# Shaping a minibinder for catechol 2,3-dioxygenase

How can a small protein cover exposed greasy side chains while satisfying the backbone groups and charges beside them? That is the problem posed by this site, made mostly of loops and strands, on catechol 2,3-dioxygenase from Chitinophagaceae. All structures and outcomes here are computed, not measured.

Target sequence: MVISHIALYVSDLKRSTAFYAGVLQLQPLEEPFKLGIHSWFSLGDRCQLHLIAGARQVPALHINHHLALRTDKFDNYLERLTENSIEYFTPDHQPNTVSVRPDGIRQVFFQDPDGYWLELNDEPLT

Starting binder, 63 residues: GLKMIVEPVPGKENVYRVTVKYEDNGEEKEVEKIIKMDDKELKYLENYFKSFGEDFEVTVYKN

Computed backbone of the complex, before any changes:
């Protein structure tokens, strides 16, 4: 089995769309029925991210509950996070600090507009 | 949550008015769209939005 999609229930669809499309530069996909109450993005390999409007309250999540994304543009995305005033962390919550795994892979953790945790790392795409 | 109502357009086969009411950024919002759907597409729409559970109230009116 493979991942089909990941769905996030969001409290402000416009704000979340701007974050995932603008800050993370995810490729937008056409959502079904074109009602404008969801936003769909490609995560590569036919995997998708679905933002779903209508959340009133999003529970606080632990940093260990996160979506991890690989990129070959790690330093560029660190700059983008800073330019957009998005604080990033190590796994133990050291602010604006890059964590380095024993295998040399760099990683950072940050939150989307609803407080969902994301990891960005420079693990090779292939 | 979200409330969706699907109504047939009188006198037009396979044409439906889809109305969605929801809260976004603390504001009440409403979207209305006229959509041509056969029976399979209508069933897919109903099942897709009902799959989000009780936070998504879906009512489909039939001819």
């Amino acid at each position: 089995m493979v991942i089909s999609h990941i769905a996030l229930y969001v409290s402000d669809l416009k704000r979340s769309t701007a974050f995932y499309a603008g800050v993370l530069q995810l490729q937008p996909l056409e959502e079904p029925f074109k009602l404008g109450i969801h936003s769909w993005f490609s995560l590569g390999d036919r995997c998708q991210l679905h933002l779903i409007a209508g959340a009133r309250q999003v529970p606080a999540l632990h940093i260990n509950h996160h979506l991890a994304l690989r990129t070959d543009k790690f330093d560029n995305y660190l700059e983008r996070l800073t330019e957009n005033s998005i604080e990033y962390f190590t796994p133990d919550h050291q602010p604006n600090t890059v964590s380095v795994r024993p295998d040399g892979i760099r990683q950072v953790f940050f939150q989307d507009p609803d407080g969902y945790w994301l990891e960005l790392n420079d693990e090779p795409l292939t | 949550g979200l409330k969706m109502i699907v109504e047939p357009v009188p006198g037009k086969e396979n044409v439906y008015r889809v109305t969605v009411k929801y809260e976004d950024n603390g504001e009440e919002k409403e979207v209305e769209k006229i959509i041509k759907m056969d029976d399979k597409e209508l069933k897919y729409l109903e099942n897709y939005f009902k799959s989000f559970g009780e936070d998504f109230e879906v009512t489909v009116y039939k001819n």

Each design mutates the baseline, the best binder so far, and is compared with it.

## Design 1

Q: Binder Gly1 and Asp24 hydrogen-bond to the target backbone at Gly54 and Leu13 respectively, Val31 grazes target Leu35, and Leu45 rests on target Phe33. Would Gly1 to Glu, Asp24 to Glu, Val31 to Lys and Leu45 to Tyr make a stronger or weaker candidate?

A: Weaker, by prediction, so the baseline stays. No reliable binding arrangement emerges, leaving no contacts to explain why.

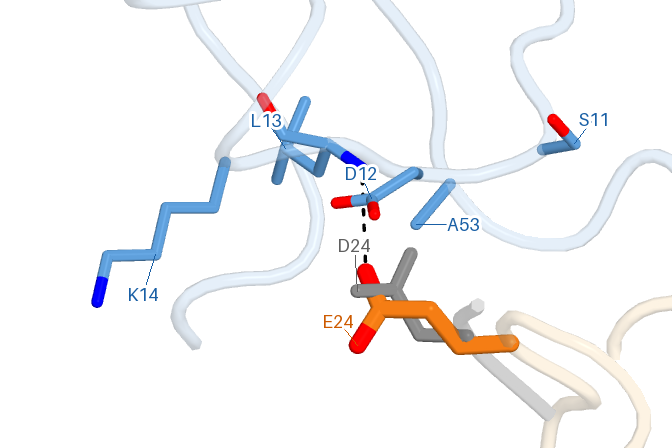
Asp24 to Glu near target Asp12 and Leu13, with the old side chain gray, the new one orange and target residues blue. Only one of the repeated predictions is pictured each time, with dashes for its possible hydrogen bonds; the description keeps to bonds found in a majority of the models.

## Design 2

Q: Binder Tyr22 lies against target Ile37 and Ala53, Tyr44 against target Phe33, and Phe52 against target His38 and Ile52. Do Tyr22 to Gln, Tyr44 to Trp and Phe52 to Val gain affinity?

A: No, predicted affinity falls, and they are dropped. The binder's placement is uncertain. Removing aromatic cover from the target's isoleucines may contribute.

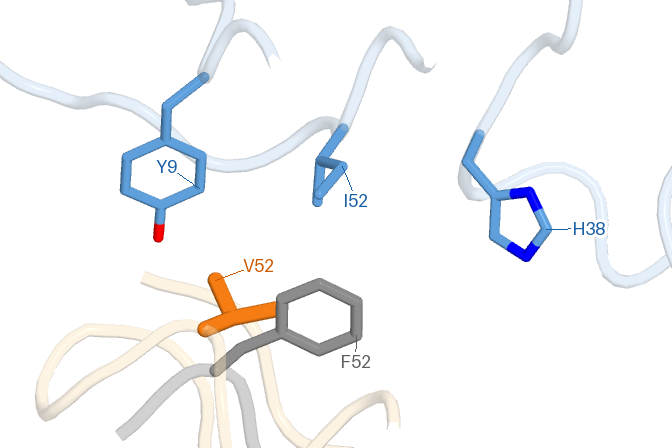
Phe52 to Val beside target Tyr9, His38 and Ile52.

## Design 3

Q: Val31, on the binder's third strand, only brushes target Leu35. Does Val31 to Lys strengthen or weaken the complex?

A: Neither, in the model, so valine stays. Lysine hydrogen-bonds to the backbone of target Gly36, and binder Gly1 gains a backbone bond to target Tyr9. Such bonds may merely replace bonds to water.

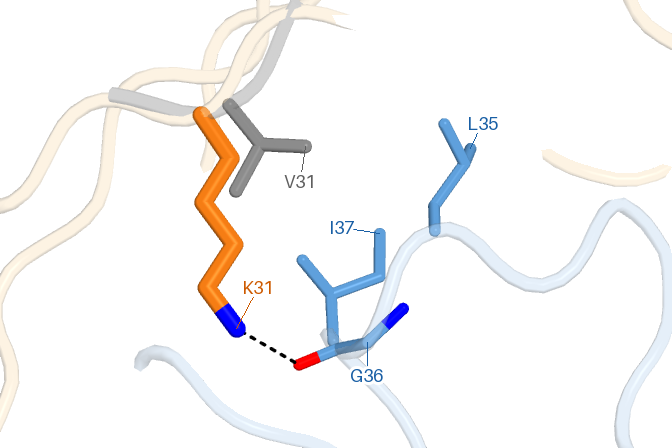
Val31 to Lys beside target Leu35, Gly36 and Ile37.

## Design 4

Q: Glu23, on the binder's second strand, forms a salt bridge with target Arg56. Would Glu23 to Trp make a stronger or weaker candidate?

A: Stronger, by prediction, and it becomes the baseline. Trp23 lies against Arg56 and pairs its backbone with target Gly54, while binder Asp55 gains a hydrogen bond to target Tyr9. A broad indole ring suits arginine's flat, charged group and may offer more than an exposed salt bridge.

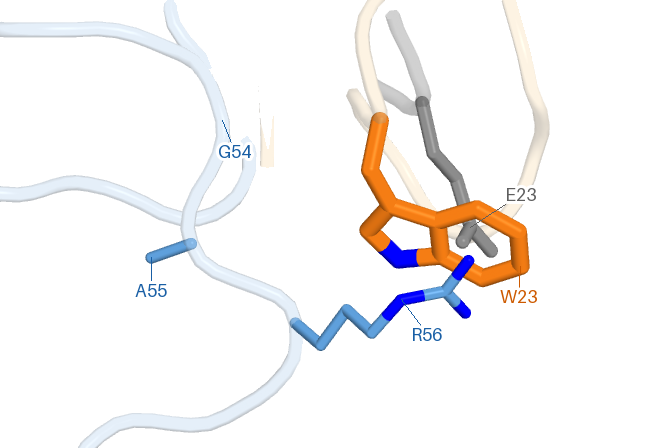
Glu23 to Trp beside target Gly54, Ala55 and Arg56.

## Design 5

Q: Binder Leu45 touches target Phe33, Phe52 covers target His38 and Ile52, and Phe56 meets target Tyr9 and Ile52. Do Leu45 to Met, Phe52 to Val and Phe56 to His gain affinity?

A: No, predicted affinity drops sharply, and the baseline stands. Met45 still meets Phe33, but Val52 loses His38, and His56 hydrogen-bonds to Tyr9 while leaving Ile52. Binder Tyr48 and Lys33 also lose hydrogen bonds. Thinner packing around His38 and Ile52 may unsettle neighboring contacts.

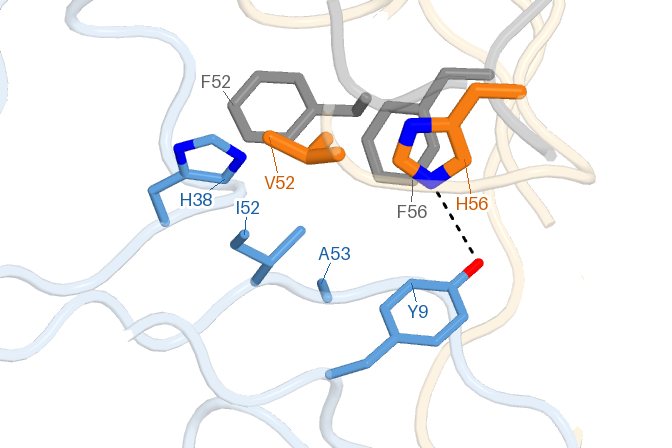
Phe56 to His and Phe52 to Val near target Tyr9, His38 and Ile52.

## Design 6

Q: Binder Phe52 reaches from a loop onto target His38 and Ile52. Does Phe52 to Lys strengthen or weaken the complex?

A: It weakens the modelled complex and is discarded. Lysine keeps Ile52 but loses His38, and binder Lys33 loses its bond to the backbone of target Phe33. In this baseline, a ring probably fills the space better than a flexible, charged chain.

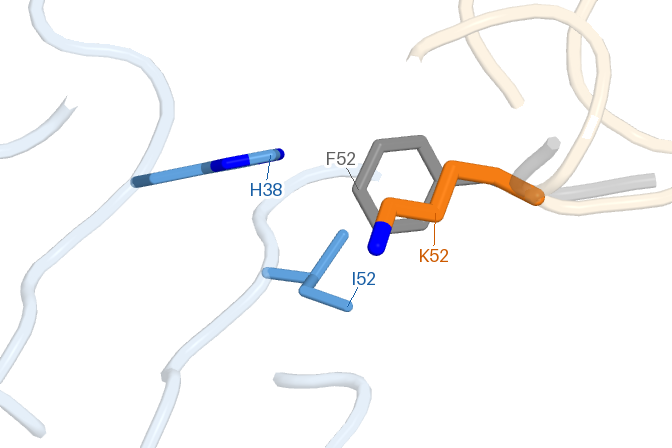
Phe52 to Lys beside target His38 and Ile52.

## Design 7

Q: The binder's first residue, Gly1, hydrogen-bonds through its backbone to target Tyr9 and Gly54. Would Gly1 to Phe make a stronger or weaker candidate?

A: Neither; predicted binding is about equal, and glycine stays. Both bonds persist, presumably because they need no side chain, though binder Tyr48 slips off target Trp40.

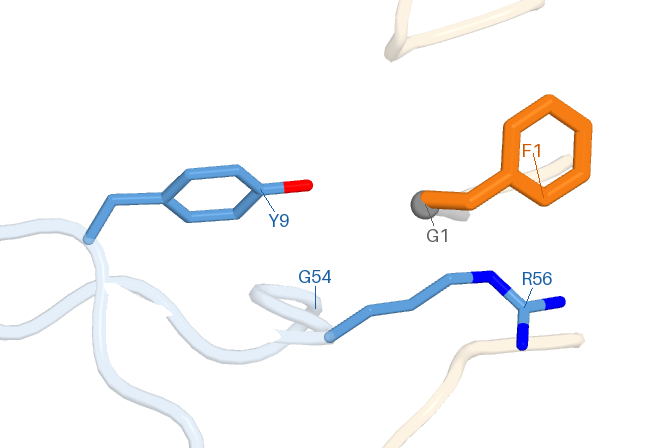
Gly1 to Phe near target Tyr9, Gly54 and Arg56.

## Design 8

Q: Binder Gly1 bonds to target Tyr9 and Gly54, while Ile35 has no lasting contact. Helical Tyr48 nestles among target Pro32, His38 and Trp40, hydrogen-bonding to His38. Do Gly1 to Phe, Ile35 to Leu and Tyr48 to Thr gain affinity?

A: No, predicted affinity declines, and none is kept. Phe1 retains the backbone bonds and Leu35 reaches target Phe33, but Thr48 makes no steady contact, and binder Asp55 loses its bond to Tyr9. In this combination, the losses apparently go uncompensated.

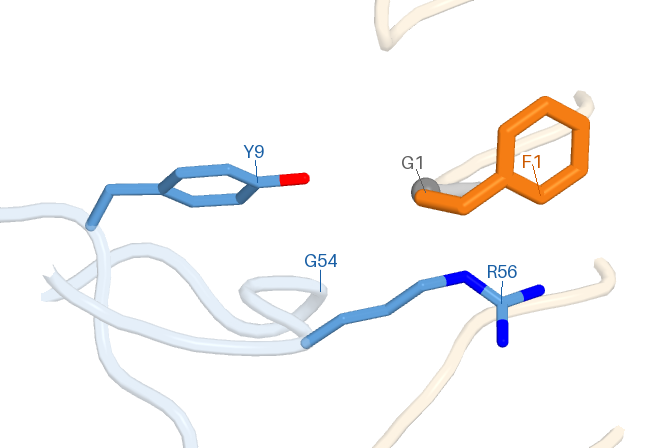
Gly1 to Phe with target Tyr9, Gly54 and Arg56.

## Design 9

Q: Asp55, in a binder loop, touches target Tyr9 and hydrogen-bonds to it. Does Asp55 to Leu strengthen or weaken the complex?

A: It weakens the predicted complex, so aspartate stays. Leucine touches Tyr9 without bonding, and binder Gly1 loses its backbone bond to target Gly54. The tyrosine hydroxyl seems to prefer a polar partner.

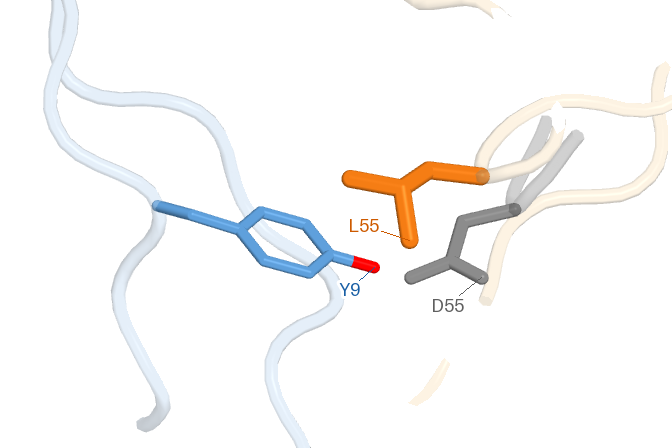
Asp55 to Leu beside target Tyr9.

## Design 10

Q: Binder Gly1 bonds to target Tyr9 and Gly54, and Val20 touches target Ile37. Binder Tyr48 meets target Pro32, His38 and Trp40, and Phe56 covers target Tyr9 and Ile52. Would Gly1 to Phe, Val20 to Ala, Tyr48 to Thr and Phe56 to His make a stronger or weaker candidate?

A: Stronger, by prediction, and all four enter the baseline. Phe1 keeps the backbone bonds, Ala20 and Thr48 only skim the target, and binder Tyr44 reaches Pro32. His56 hydrogen-bonds to Tyr9 as binder Asp55 stops doing so. Smaller side chains may let the binder settle differently, but no single mutation earns the credit: three also appeared in designs that fared worse.

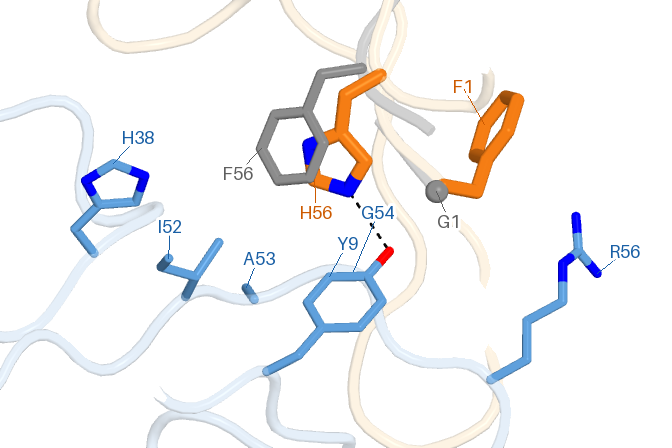
Phe56 to His and Gly1 to Phe near target Tyr9, Ile52 and Gly54.

## Design 11

Q: Binder Phe1 bonds to target Tyr9 and Gly54, Trp23 lies on target Gly54 and Arg56, and Leu45 meets target Phe33. Do Phe1 to Glu, Trp23 to Lys and Leu45 to Tyr gain affinity?

A: No, predicted affinity falls steeply, and they are rejected. The binder cannot be placed reliably. Lysine would replace a ring with a like charge beside Arg56, one plausible cause.

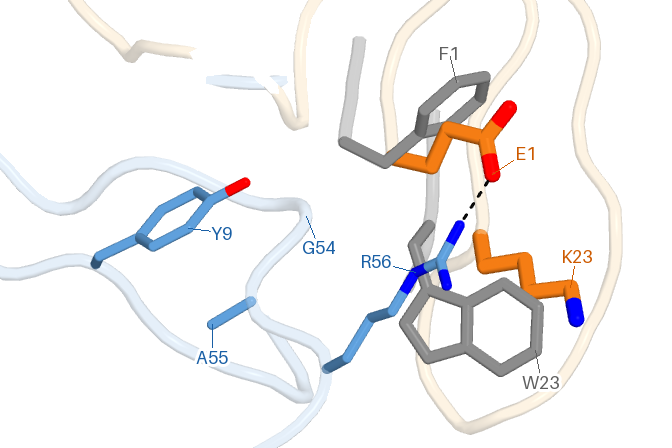
Phe1 to Glu and Trp23 to Lys near target Tyr9, Gly54 and Arg56.

## Design 12

Q: Leu45, on the binder's helix, touches target Phe33, while binder loop residues Phe52 and Glu54 have no steady contact in this baseline. Do Leu45 to Met, Phe52 to Val and Glu54 to Ser strengthen or weaken the complex?

A: They strengthen the modelled complex and are carried forward. Met45 stays on Phe33 and the others remain disengaged, so the contacts do not explain the gain. Unlike in designs 5 and 6, Phe52 has no steady packing to lose, which may make it replaceable.

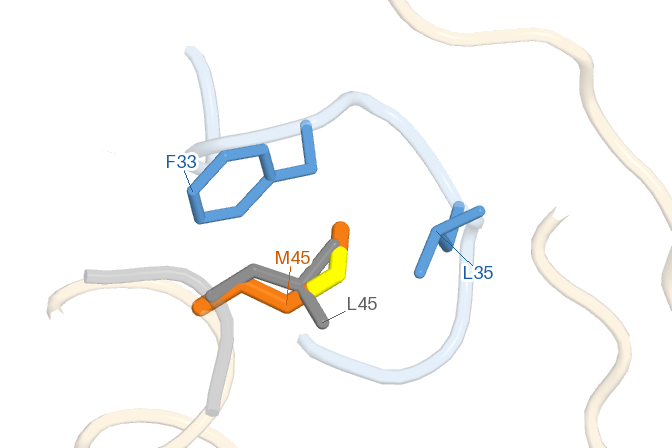
Leu45 to Met beside target Phe33 and Leu35.

## Design 13

Q: Binder Ala20 grazes target Ile37, and Glu41 grazes target Phe33. Binder Asp24 and Asn25 bond to the target backbone at Leu13 and Ser11 respectively. Would Ala20 to Tyr, Asp24 to Ser, Asn25 to Leu and Glu41 to Pro make a stronger or weaker candidate?

A: Much weaker, by prediction, so the baseline holds. With no dependable structure of the complex, causes are conjecture: tyrosine may crowd Ile37, proline may distort the helix, and polar contacts may be lost.

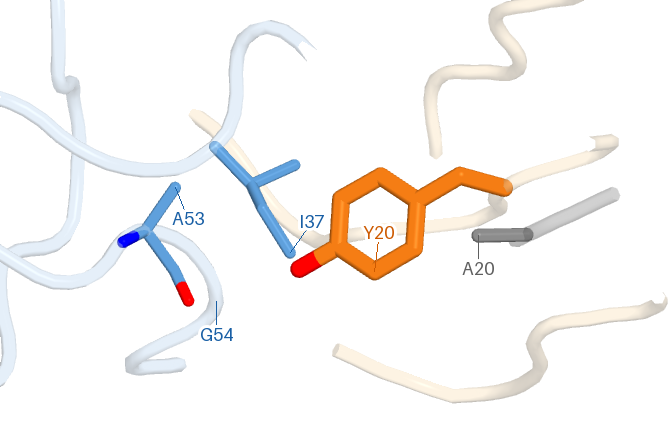
Ala20 to Tyr near target Ile37, Ala53 and Gly54.

## Design 14

Q: Binder Phe1 bonds to target Tyr9 and Gly54, Asp24 bonds to target Leu13 near target Asp12, and binder Ile35 and Met45 both touch target Phe33. Do Phe1 to Ser, Asp24 to Ser, Ile35 to Phe and Met45 to Val gain affinity?

A: No, predicted affinity is greatly reduced, and none is kept. Ser1 preserves the backbone bonds, and Phe35 and Val45 still meet Phe33, but Ser24 loses the Leu13 bond. Binder Val31 leaves target Ile37, and binder Lys33 loses its bond to Phe33. These losses may outweigh any relief from removing a negative charge near Asp12.

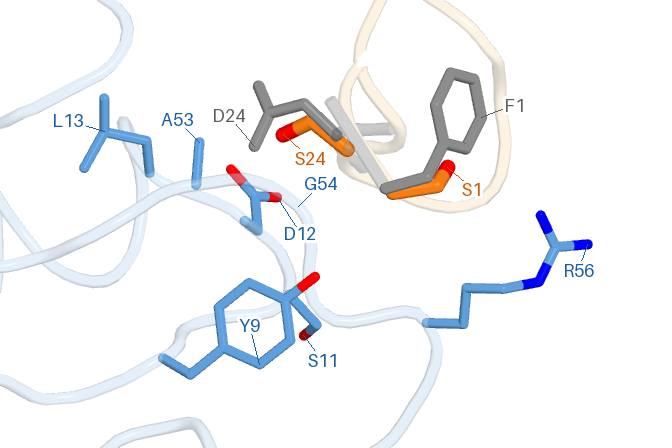
Phe1 to Ser and Asp24 to Ser near target Tyr9, Asp12, Leu13 and Gly54.

## Design 15

Q: Binder Ala20 brushes target Ile37, Trp23 covers target Gly54 and Arg56, and Asp24 bonds to target Leu13. Binder Lys33 lies on target Leu35 and bonds to target Phe33. Do Ala20 to Val, Trp23 to Lys, Asp24 to Glu and Lys33 to Asn strengthen or weaken the complex?

A: They weaken the predicted complex severely and are dropped. No trustworthy arrangement appears. Lys23 may repel Arg56, and the shorter Asn33 may not reach the target backbone.

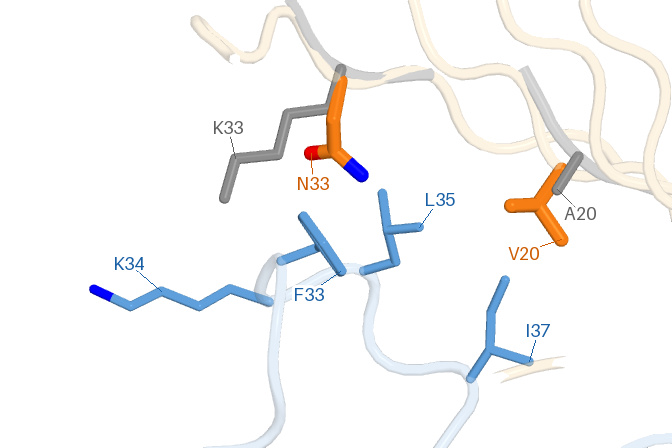
Lys33 to Asn and Ala20 to Val near target Phe33, Leu35 and Ile37, with the variant overlaid on the baseline's pose.

## Design 16

Q: Binder Phe1 bonds to target Tyr9 and Gly54, Leu2 rests on target Ile37, and Thr48 skims target Pro32, Phe33 and His38. Would Phe1 to Ile, Leu2 to Arg and Thr48 to Arg make a stronger or weaker candidate?

A: Far weaker, by prediction, leaving the baseline unchanged. The binding geometry is unresolved, but both arginines would bring charge toward largely nonpolar surface, which is probably costly.

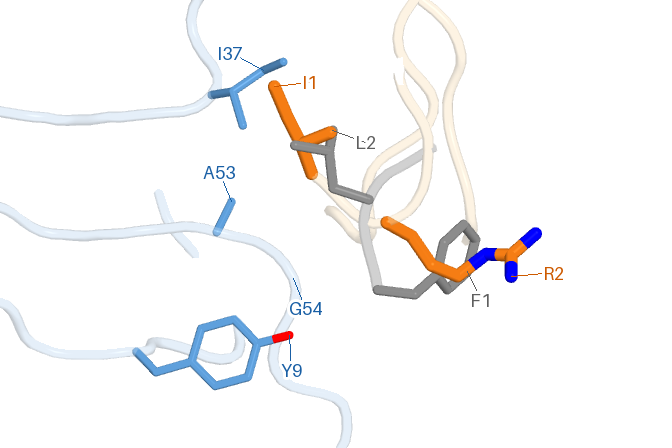
Phe1 to Ile and Leu2 to Arg near target Tyr9, Ile37 and Gly54, with the variant overlaid on the baseline's pose.

## Design 17

Q: Binder Asp24 and Asn25 bond to target Leu13 and Ser11, Val31 touches target Ile37, and helical Phe49 sits among target Phe33, Leu35 and His38. Do Asp24 to Thr, Asn25 to Arg, Val31 to Phe and Phe49 to Trp gain affinity?

A: No, predicted affinity plunges, and they are discarded. The binder finds no convincing position. Larger rings may overfill the hydrophobic patch, though the polar mutations could matter as much.

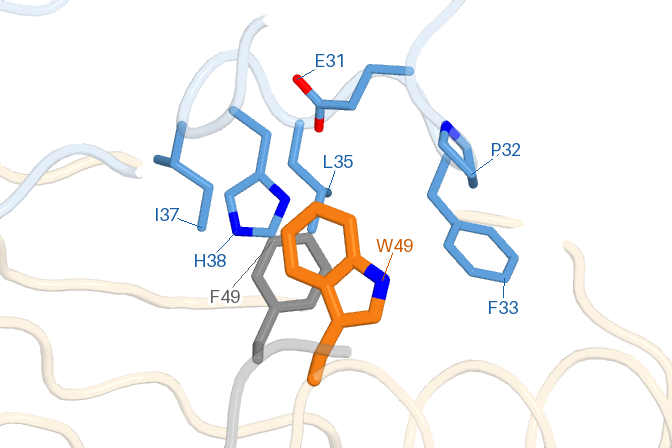
Phe49 to Trp near target Phe33, Leu35, Ile37 and His38.

## The resulting binder

Design 12 is the best overall, with a confidently modelled interface and far better predicted binding than the start. It carries Gly1 to Phe, Val20 to Ala, Glu23 to Trp, Leu45 to Met, Tyr48 to Thr, Phe52 to Val, Glu54 to Ser and Phe56 to His.

Final sequence: FLKMIVEPVPGKENVYRVTAKYWDNGEEKEVEKIIKMDDKELKYMENTFKSVGSDHEVTVYKN

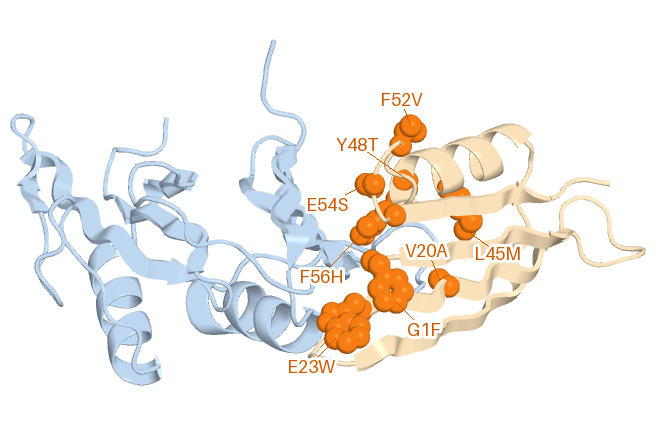
The final complex, with the target pale blue, the binder pale orange and side chains that differ from the start as orange spheres.

## What this target wants

The predictions favor nonpolar cover for the target's hydrophobic loop. Binder Ile35, Met37, Tyr44, Met45 and Phe49 surround target Phe33; binder Val18, Lys33 and Phe49 meet target Leu35; and binder Leu2, Tyr22 and Val31 cover target Ile37.

Around that patch, they favor tryptophan at binder position 23 against target Arg56, the only mutation shown to help alone, and a polar partner for target Tyr9, such as binder Asp55 or His56. Binder Asp24 and Lys33 hold the target backbone with their side chains, while positions 1, 23 and 25 use their own backbones.

The predictions discourage lysine at position 23, arginine near the hydrophobic patch, replacing Asp24, and bulkier rings at positions 20, 31, 45 and 49, though these warnings all come from combined mutations. Binder positions 48 and 52 depend on context: small side chains serve in the final interface, but removing an engaged ring without compensation tends to cost predicted affinity.